We began with an antibody Fv set against MbtB, a phenyloxazoline synthase from Actinomycetes.

The target sequence, possibly a single domain, was: MDKSPNPTEQDLRETLAPLLGIDPAEIDPDANLVVLGLSSLEIMRLISRWRKSGVPAQFDALVAAPTLNGWIAHFAAVTGAPAVESGTGR

The starting design was: VH: QVQLVQSGAEVKKPGASVKVSCKGSGYTFTSNRIHWVRQAPGQRLEWIGEIKPARGVAKYNQKFKGRVTLTVDISASTAYMELSSLRSEDTAVYYCARVEILGALGIWGQGTLVTVSS VL: DVVMTQSPLSLPVTPGEPASISCRSSQSLYAVDGLNLVNWYLQKPGQSPQLLIYGASNRFSGVPDRFSGSGSGTDFTLKISRVEAEDVGVYYCMQVYEEPYTFGQGTKVEIK

Predicted structure:
């Protein structure tokens, strides 16, 4: 019943892993995705697809905090959903 | 100062393979994607694929999937394109090019003519 | 595959006159924030292609200001305000919106 339009952390990991050449589980949630090899073109294509699915992601915001945690926070901010941070394991 | 220098022209028979090299200089080789593009005589440019040098992540035009392999040697600052099972229609000039911004190819190698004839 | 259609395919020009080249895509190339994922190249006789315009309208470093790009969605235009002899060659548009990335047929510009 809780079908947020926001990508989950796992959704992001599965989407980004093939673009980065890194195992999804090994993407550090605070690592700079641009430094890891994500291109501006790839970010723009992802934004286009997310906007079509109801997440009005903004390019400037994503490049300002280019991490899994930063992106999850941005999605929550633009859709009004609570942020769920990754990396809070036990 | 930034440049891409490709290997020399090749003449091949049908069924053979060719491996074209592309050496980058004047920049950090792992900082930019490399595209491969070809141009048959009198024809438009055709995209073959791209590679991210840092971890060798490659993408291919599906037209060439199964026949083309893109690789890098980071220590030599060199990208390679290998095309197998050559046919006469593979006769073309093959270019490597560096992505600058928004998928734009700002630095091009000089081109490598590959001629496939029986 | 996204089809890129250029017109005209041949464009004889008089030096000093303006020139205009059209590129139409089979689907929208609009990405975000006014940016369209189309780039323009010039291939002078016997040379590798050289980048002129990126993102439909942004002039690449070192490209003379007589070159400009415009358009959005499916219709894009490259303009040369005053053609010079060094501008002869084949002009290509290239989309980078959807793989495989594809080029237009080319527009051959030559002095008449």
């Amino acid at each position: 019943m809780d079908k947020s339009p926001n990508p989950t952390e796992q959704d992001l990991r599965e989407t980004l892993a093939p673009l980065l050449g890194i195992d999804p589980a090994e993407i550090d949630p605070d690592a700079n995705l641009v430094v890891l090899g994500l291109s501006s073109l790839e970010i723009m294509r992802l934004i286009s697809r997310w906007r079509k699915s109801g997440v009005p992601a903004q390019f400037d915001a994503l490049v300002a905090a280019p991490t899994l945690n930063g992106w999850i926070a941005h999605f929550a901010a633009v859709t009004g959903a609570p942020a769920v941070e990754s990396g809070t394991g036990r | 100062q930034v440049q891409l220098v490709q290997s020399g022209a090749e003449v091949k028979k049908p069924g053979a393979s060719v491996k074209v090299s592309c050496k980058g200089s004047g920049y950090t080789f792992t900082s930019n994607r490399i595209h491969w593009v070809r141009q048959a005589p009198g024809q438009r440019l055709e995209w073959i694929g791209e590679i991210k040098p840092a971890r060798g992540v490659a993408k291919y035009n599906q037209k060439f999937k199964g026949r083309v392999t893109l690789t890098v040697d980071i220590s030599a600052s060199t990208a390679y394109m290998e095309l197998s099972s050559l046919r006469s229609e593979d006769t073309a000039v093959y270019y490597c090019a560096r992505v600058e911004i928004l998928g734009a190819l700002g630095i091009w190698g000089q081109g490598t003519l590959v001629t496939v004839s029986s | 595959d996204v089809v890129m259609t250029q017109s005209p395919l041949s464009l004889p020009v008089t030096p000093g006159e303006p020139a205009s080249i059209s590129c139409r895509s089979s689907q929208s190339l609009y990405a975000v924030d006014g940016l369209n994922l189309v780039n323009w190249y010039l291939q002078k006789p016997g040379q590798s292609p050289q980048l002129l315009i990126y993102g439909a309208s942004n002039r690449f470093s070192g490209v003379p200001d007589r070159f400009s790009g415009s358009g959005s969605g499916t219709d894009f235009t490259l303009k040369i305000s005053r053609v010079e002899a060094e501008d002869v060659g084949v002009y290509y548009c290239m989309q980078v919106y959807e793989e495989p990335y594809t080029f237009g047929q080319g527009t051959k510009v030559e002095i008449k």

I'll number each chain sequentially and label binder residues heavy-chain or light-chain. Every structure and outcome here was computed, and would take experiments to confirm.

On one side, heavy-chain Lys52 and Arg55 hydrogen-bonded to the target backbone at Leu19, Leu20, Leu36 and Gly37. On the other, the light chain lay along a target helix, covering Leu41, Met44 and Ile47 with hydrophobic side chains and forming salt bridges with Arg45 and Arg51.

## Variant 1

The first substitution was heavy-chain A54L, in CDR-H2, where alanine had no lasting contact with the target. Predicted affinity rose, and this became the incumbent, the design to beat. The leucine grazed target Val35 and Leu36, perhaps covering a little hydrophobic surface, and light-chain Ala31 gained a backbone hydrogen bond to target Ser48.

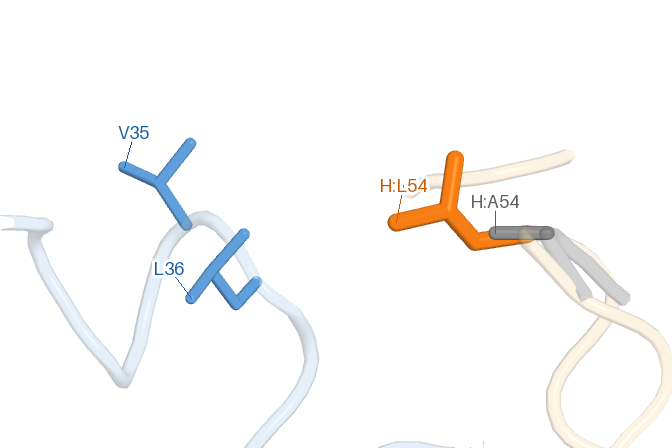
Heavy-chain A54L is shown with the old side chain gray, the new one orange, and target Val35 and Leu36 blue. Only one of the repeated predictions is pictured each time, with dashes for its possible hydrogen bonds; the text counts only contacts that most of the models share.

## Variant 2

Over in CDR-L1, light-chain Y30T and D33Y replaced a tyrosine with no steady partner and the aspartate paired with target Arg51. The modelled interface deteriorated. The new tyrosine rested against target Gln58, probably a poor exchange for a salt bridge, though either substitution could have contributed.

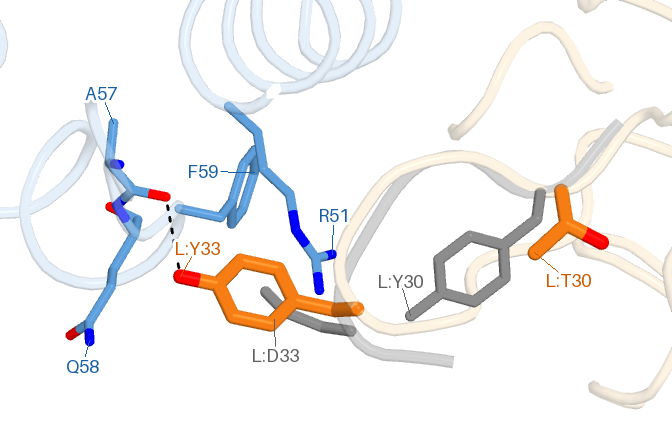
Light-chain D33Y and Y30T appear with target Arg51, Gln58 and Phe59.

## Variant 3

Light-chain D33W changed only that partner of target Arg51. Predicted affinity fell. Tryptophan lay against target Gln58 and Phe59, but its broad ring apparently could not make up for the lost charge pair.

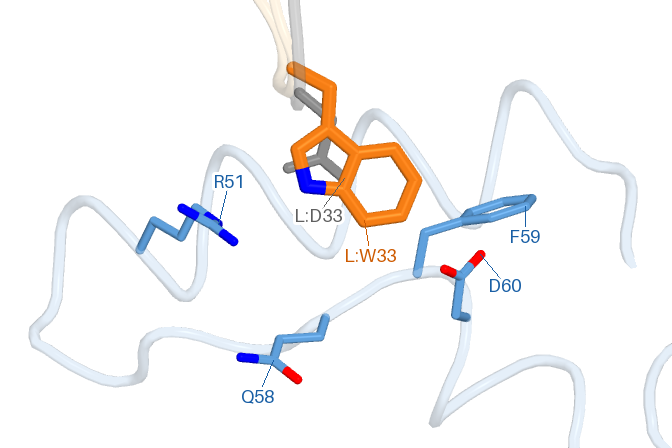
Light-chain D33W is drawn with target Arg51, Gln58 and Phe59.

## Variant 4

Further along CDR-L1, light-chain L35N put a polar amide where leucine had leaned on target Met44. The modelled interface held about level, and the incumbent stayed. Asparagine reached the same methionine, suggesting that this contact did not demand a hydrophobic residue.

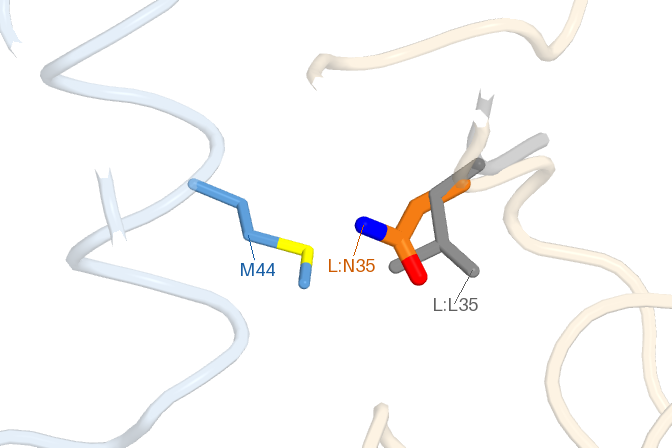
Light-chain L35N appears beside target Met44.

## Variant 5

With light-chain D33N, the aspartate facing target Arg51 became a neutral residue of similar shape. The result was a fall in predicted affinity. The salt bridge vanished, and asparagine only brushed target Phe59 and Asp60. Since size had hardly changed, negative charge was probably what mattered here.

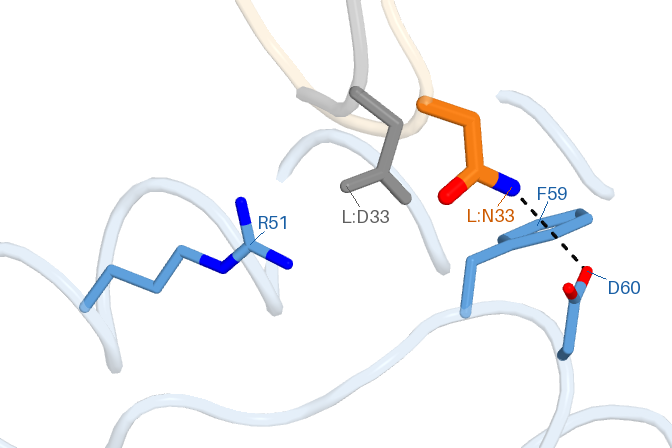
Light-chain D33N is shown with target Arg51, Phe59 and Asp60.

## Variant 6

Next came heavy-chain K52L and R55I with light-chain A31H. In CDR-H2, the lysine had bonded to the backbone of target Leu19 and Gly37 and paired with Glu42, while the arginine had bonded to that of Leu20 and Leu36 and touched Ile22. The alanine had its backbone bond to target Ser48.

Predicted affinity fell steeply, and the binder could not be placed reliably. Leucine and isoleucine side chains cannot donate hydrogen bonds, a plausible cause, although the histidine's share was unknown.

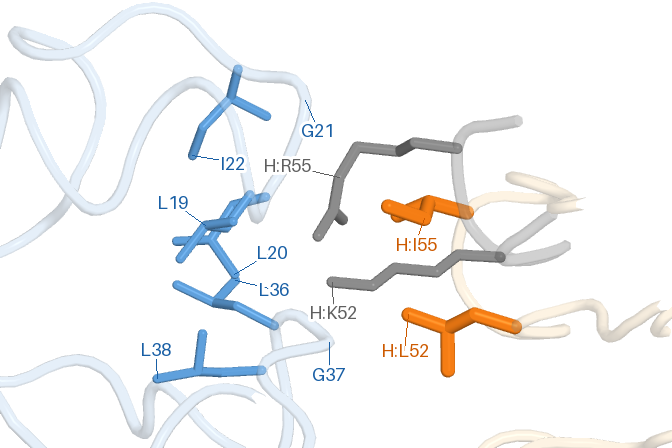
Heavy-chain K52L and R55I appear with target Leu19, Leu20, Ile22, Leu36 and Gly37.

## Variant 7

Heavy-chain G103F enlarged a CDR-H3 glycine that skimmed target Leu41. Alongside it, light-chain Y101F removed the hydroxyl from a CDR-L3 tyrosine that lay against target Arg45 and hydrogen-bonded to it. The modelled interface deteriorated badly, leaving no dependable structure. Crowding, the missing hydroxyl, or both may have been responsible.

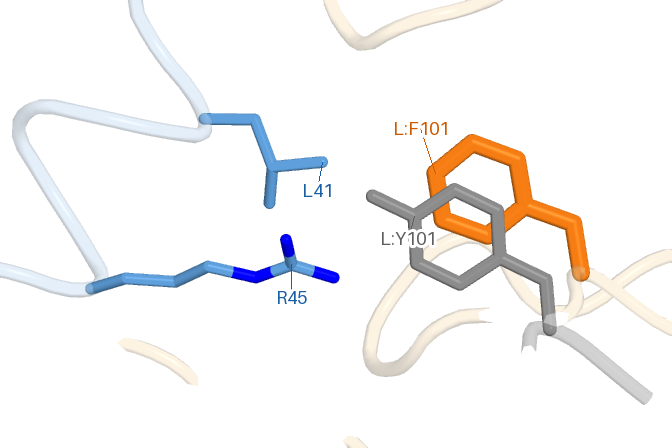
Light-chain Y101F is drawn with target Leu41 and Arg45.

## Variant 8

Light-chain V96I lengthened a CDR-L3 valine that touched target Leu41 and bonded through its backbone to Arg45. Predicted affinity hardly moved, so the substitution was not kept. Isoleucine preserved both contacts, and its extra carbon seemed to add little.

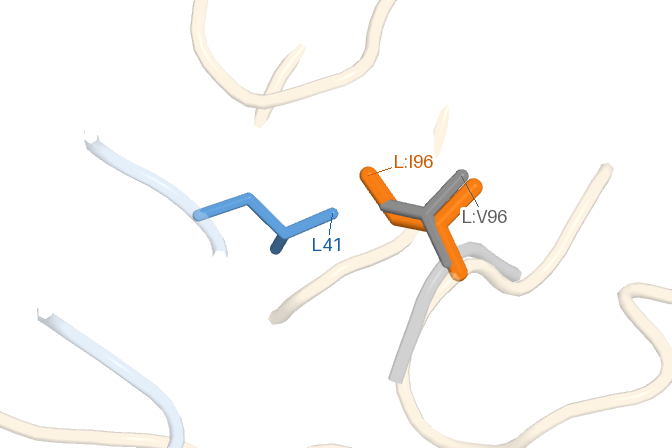
Light-chain V96I appears beside target Leu41.

## Variant 9

Here heavy-chain R55W joined light-chain A31M and V96F. On the target, the arginine had engaged Leu20, Ile22 and Leu36, the alanine Ser48, and the valine Leu41 and Arg45. On balance the modelled interface was about as good as before, and the incumbent stood.

Tryptophan kept target Ile22 and Leu36 but lost the bond to Leu20. Methionine settled against target Arg45 and Ser48, and phenylalanine retained the valine's contacts. Gains and losses may have cancelled.

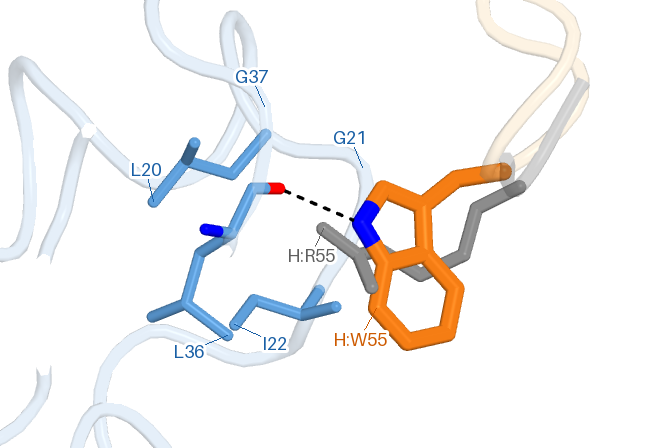
Heavy-chain R55W is shown with target Leu20, Ile22 and Leu36.

## Variant 10

Heavy-chain R55P came with light-chain D33S and L37N, replacing the backbone-binding arginine, the partner of target Arg51, and a CDR-L1 leucine resting on target Leu41. There was a large fall in predicted affinity, with no trustworthy pose to inspect. Proline donates no hydrogen bond, serine lacks charge and asparagine is polar, so several contacts may have suffered together.

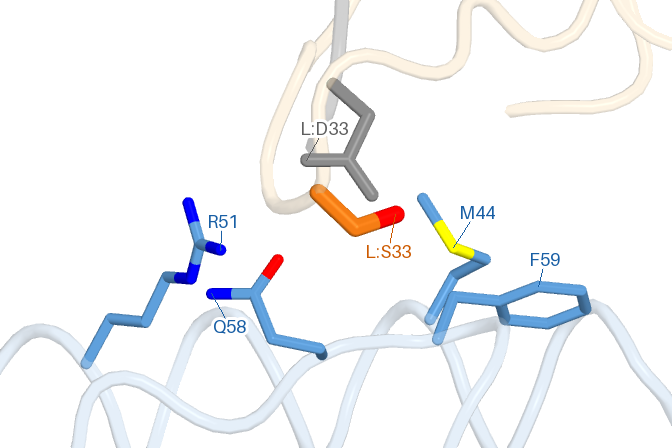
Light-chain D33S appears with target Met44, Arg51, Gln58 and Phe59.

## Variant 11

This variant combined heavy-chain L54S and R55K with light-chain Y101T. The leucine had lightly touched target Val35 and Leu36, the arginine had held the nearby backbone, and the tyrosine had bonded to target Arg45. The modelled interface deteriorated severely. With the pose uncertain, I can only suggest that the smaller side chains no longer reached their partners.

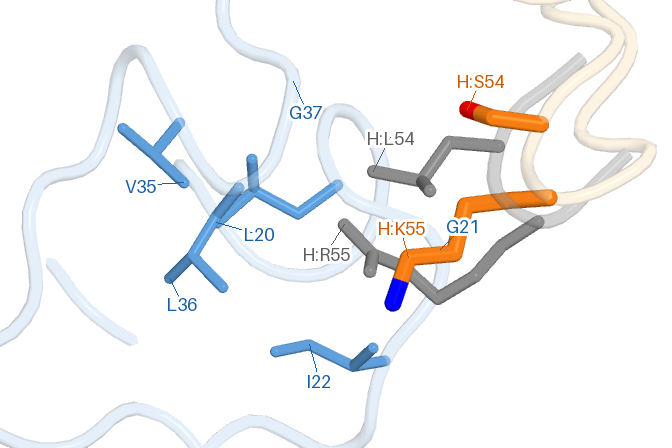
Heavy-chain L54S and R55K are drawn with target Leu20, Ile22, Val35 and Leu36.

## Variant 12

Heavy-chain G103M altered the glycine beside target Leu41, while light-chain E99D and Y101W altered the CDR-L3 side chains holding target Arg45 by salt bridge and hydrogen bond. Predicted affinity fell. Aspartate kept the bridge, but tryptophan lost the hydrogen bond and joined methionine against target Leu41, which light-chain Val96 no longer covered. The added bulk may have disturbed the existing fit.

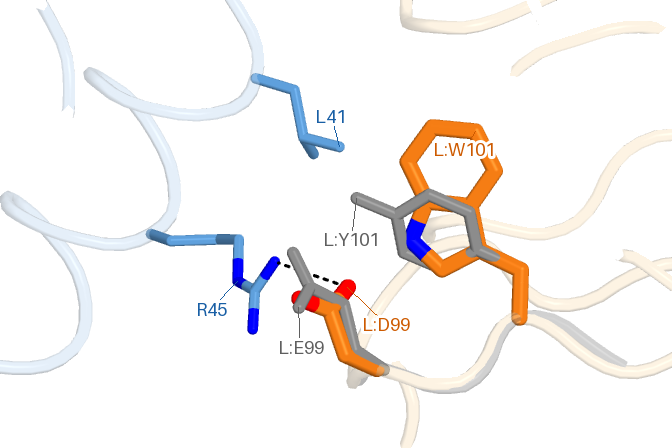
Light-chain E99D and Y101W appear with target Leu41 and Arg45.

## Variant 13

Heavy-chain R55E reversed the charge of the backbone-binding arginine, and light-chain V32W enlarged a CDR-L1 valine nestled among target Met44, Ile47 and Arg51. A sharp deterioration of the modelled interface followed, and no placement was convincing. Glutamate cannot donate hydrogen bonds to backbone carbonyls, and tryptophan may have been too large, but their effects could not be separated.

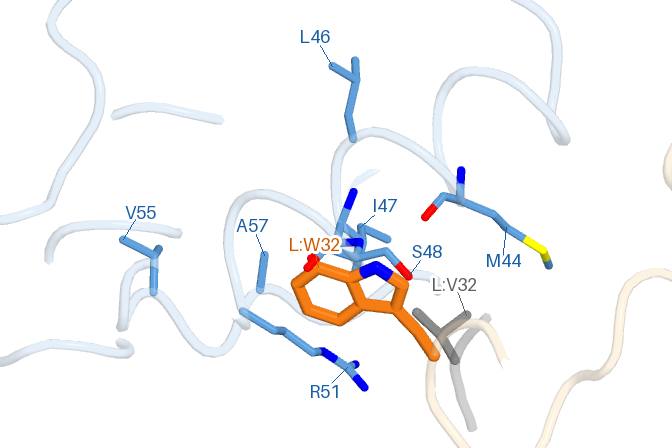
Light-chain V32W, laid onto the earlier design's pose, is shown with target Met44, Ile47 and Arg51.

## Variant 14

Heavy-chain K52V, on its own, replaced the lysine linking target Leu19, Gly37 and Glu42. Predicted affinity fell a long way. No reliable structure emerged, but a short, uncharged valine could presumably supply neither the hydrogen bonds nor the salt bridge. Losing this lysine might also have been enough to explain variant 6.

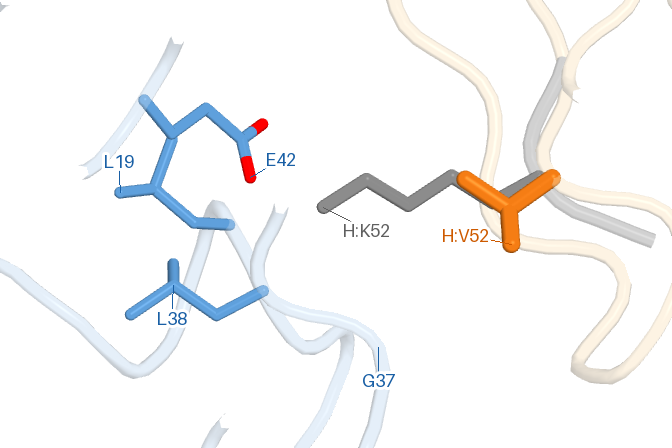
Heavy-chain K52V is drawn with target Leu19, Gly37 and Glu42.

## Variant 15

Back in CDR-L1, light-chain Y30N and A31L replaced the unengaged tyrosine and the alanine whose backbone bonded to target Ser48. The modelled interface improved, and both substitutions entered the incumbent.

Leucine spread across target Met44, Arg45 and Ser48, while asparagine found no steady partner. Heavy-chain Lys59 lost a salt bridge to target Glu42, but close approaches between like charges at target Glu42 and Arg45 also disappeared. Fuller coverage of the helix was a plausible reason, though neither substitution was tested alone.

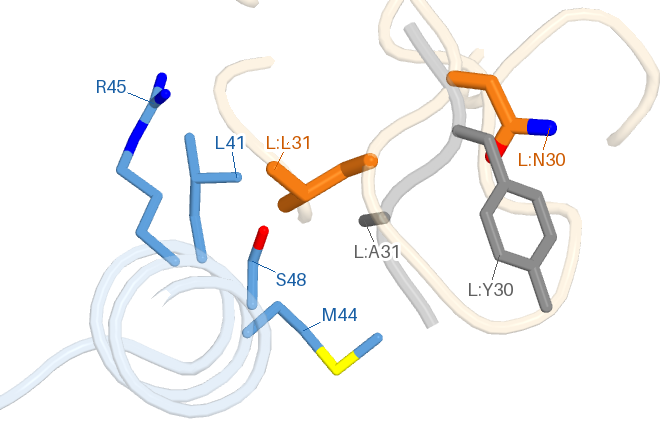
Light-chain Y30N and A31L appear with target Met44, Arg45 and Ser48.

## Variant 16

Heavy-chain R33A, V57L and A58T came together. The CDR-H1 arginine had just reached target Ser39; in CDR-H2, the valine had skimmed target Pro18 through Gly21, and the alanine had no stable contact. Predicted affinity rose, making this the incumbent.

Leucine now sat against target Leu19, Leu20 and Gly21, while neither of the other new residues engaged steadily. Heavy-chain Leu102 gained packing and a backbone hydrogen bond with target Ser40. The longer leucine may have helped, as may removing the bulky arginine, so the credit belonged to the group.

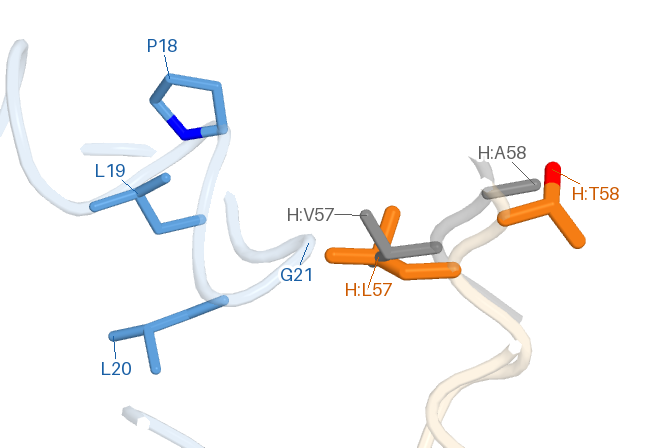
Heavy-chain V57L and A58T are shown with target Pro18, Leu19, Leu20 and Gly21.

## What the predictions favored

That last variant was the best overall, with predicted affinity far above the start. It carried heavy-chain R33A, A54L, V57L and A58T, plus light-chain Y30N and A31L.

Its sequence was: VH: QVQLVQSGAEVKKPGASVKVSCKGSGYTFTSNAIHWVRQAPGQRLEWIGEIKPLRGLTKYNQKFKGRVTLTVDISASTAYMELSSLRSEDTAVYYCARVEILGALGIWGQGTLVTVSS VL: DVVMTQSPLSLPVTPGEPASISCRSSQSLNLVDGLNLVNWYLQKPGQSPQLLIYGASNRFSGVPDRFSGSGSGTDFTLKISRVEAEDVGVYYCMQVYEEPYTFGQGTKVEIK

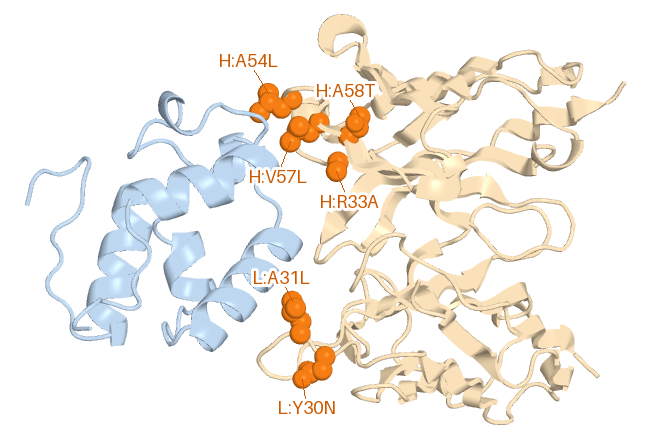
The whole final complex shows the target in pale blue, the binder in pale orange, and side chains that differ from the start as orange spheres.

So what did this target want? The predictions favored charged anchors: heavy-chain Lys52 for the target backbone and Glu42, and light-chain Asp33 for target Arg51. A hydrogen-bond donor seemed to suit heavy-chain position 55, where arginine remained and tryptophan was tolerated in one combination.

Around those anchors, they favored moderate hydrophobic side chains. Heavy-chain leucines 54 and 57 covered target Leu36, Leu19 and Leu20, while heavy-chain Leu102 and light-chain Leu31, Val32, Leu37 and Val96 lined the helix. Light-chain positions 35 and 96 allowed some latitude.

The clearest thing to avoid was giving up either anchor's charge, even in return for aromatic packing. More tentatively, since these came only in combinations, the predictions disfavored bulk at heavy-chain position 103 or light-chain position 32, and replacing light-chain Tyr101.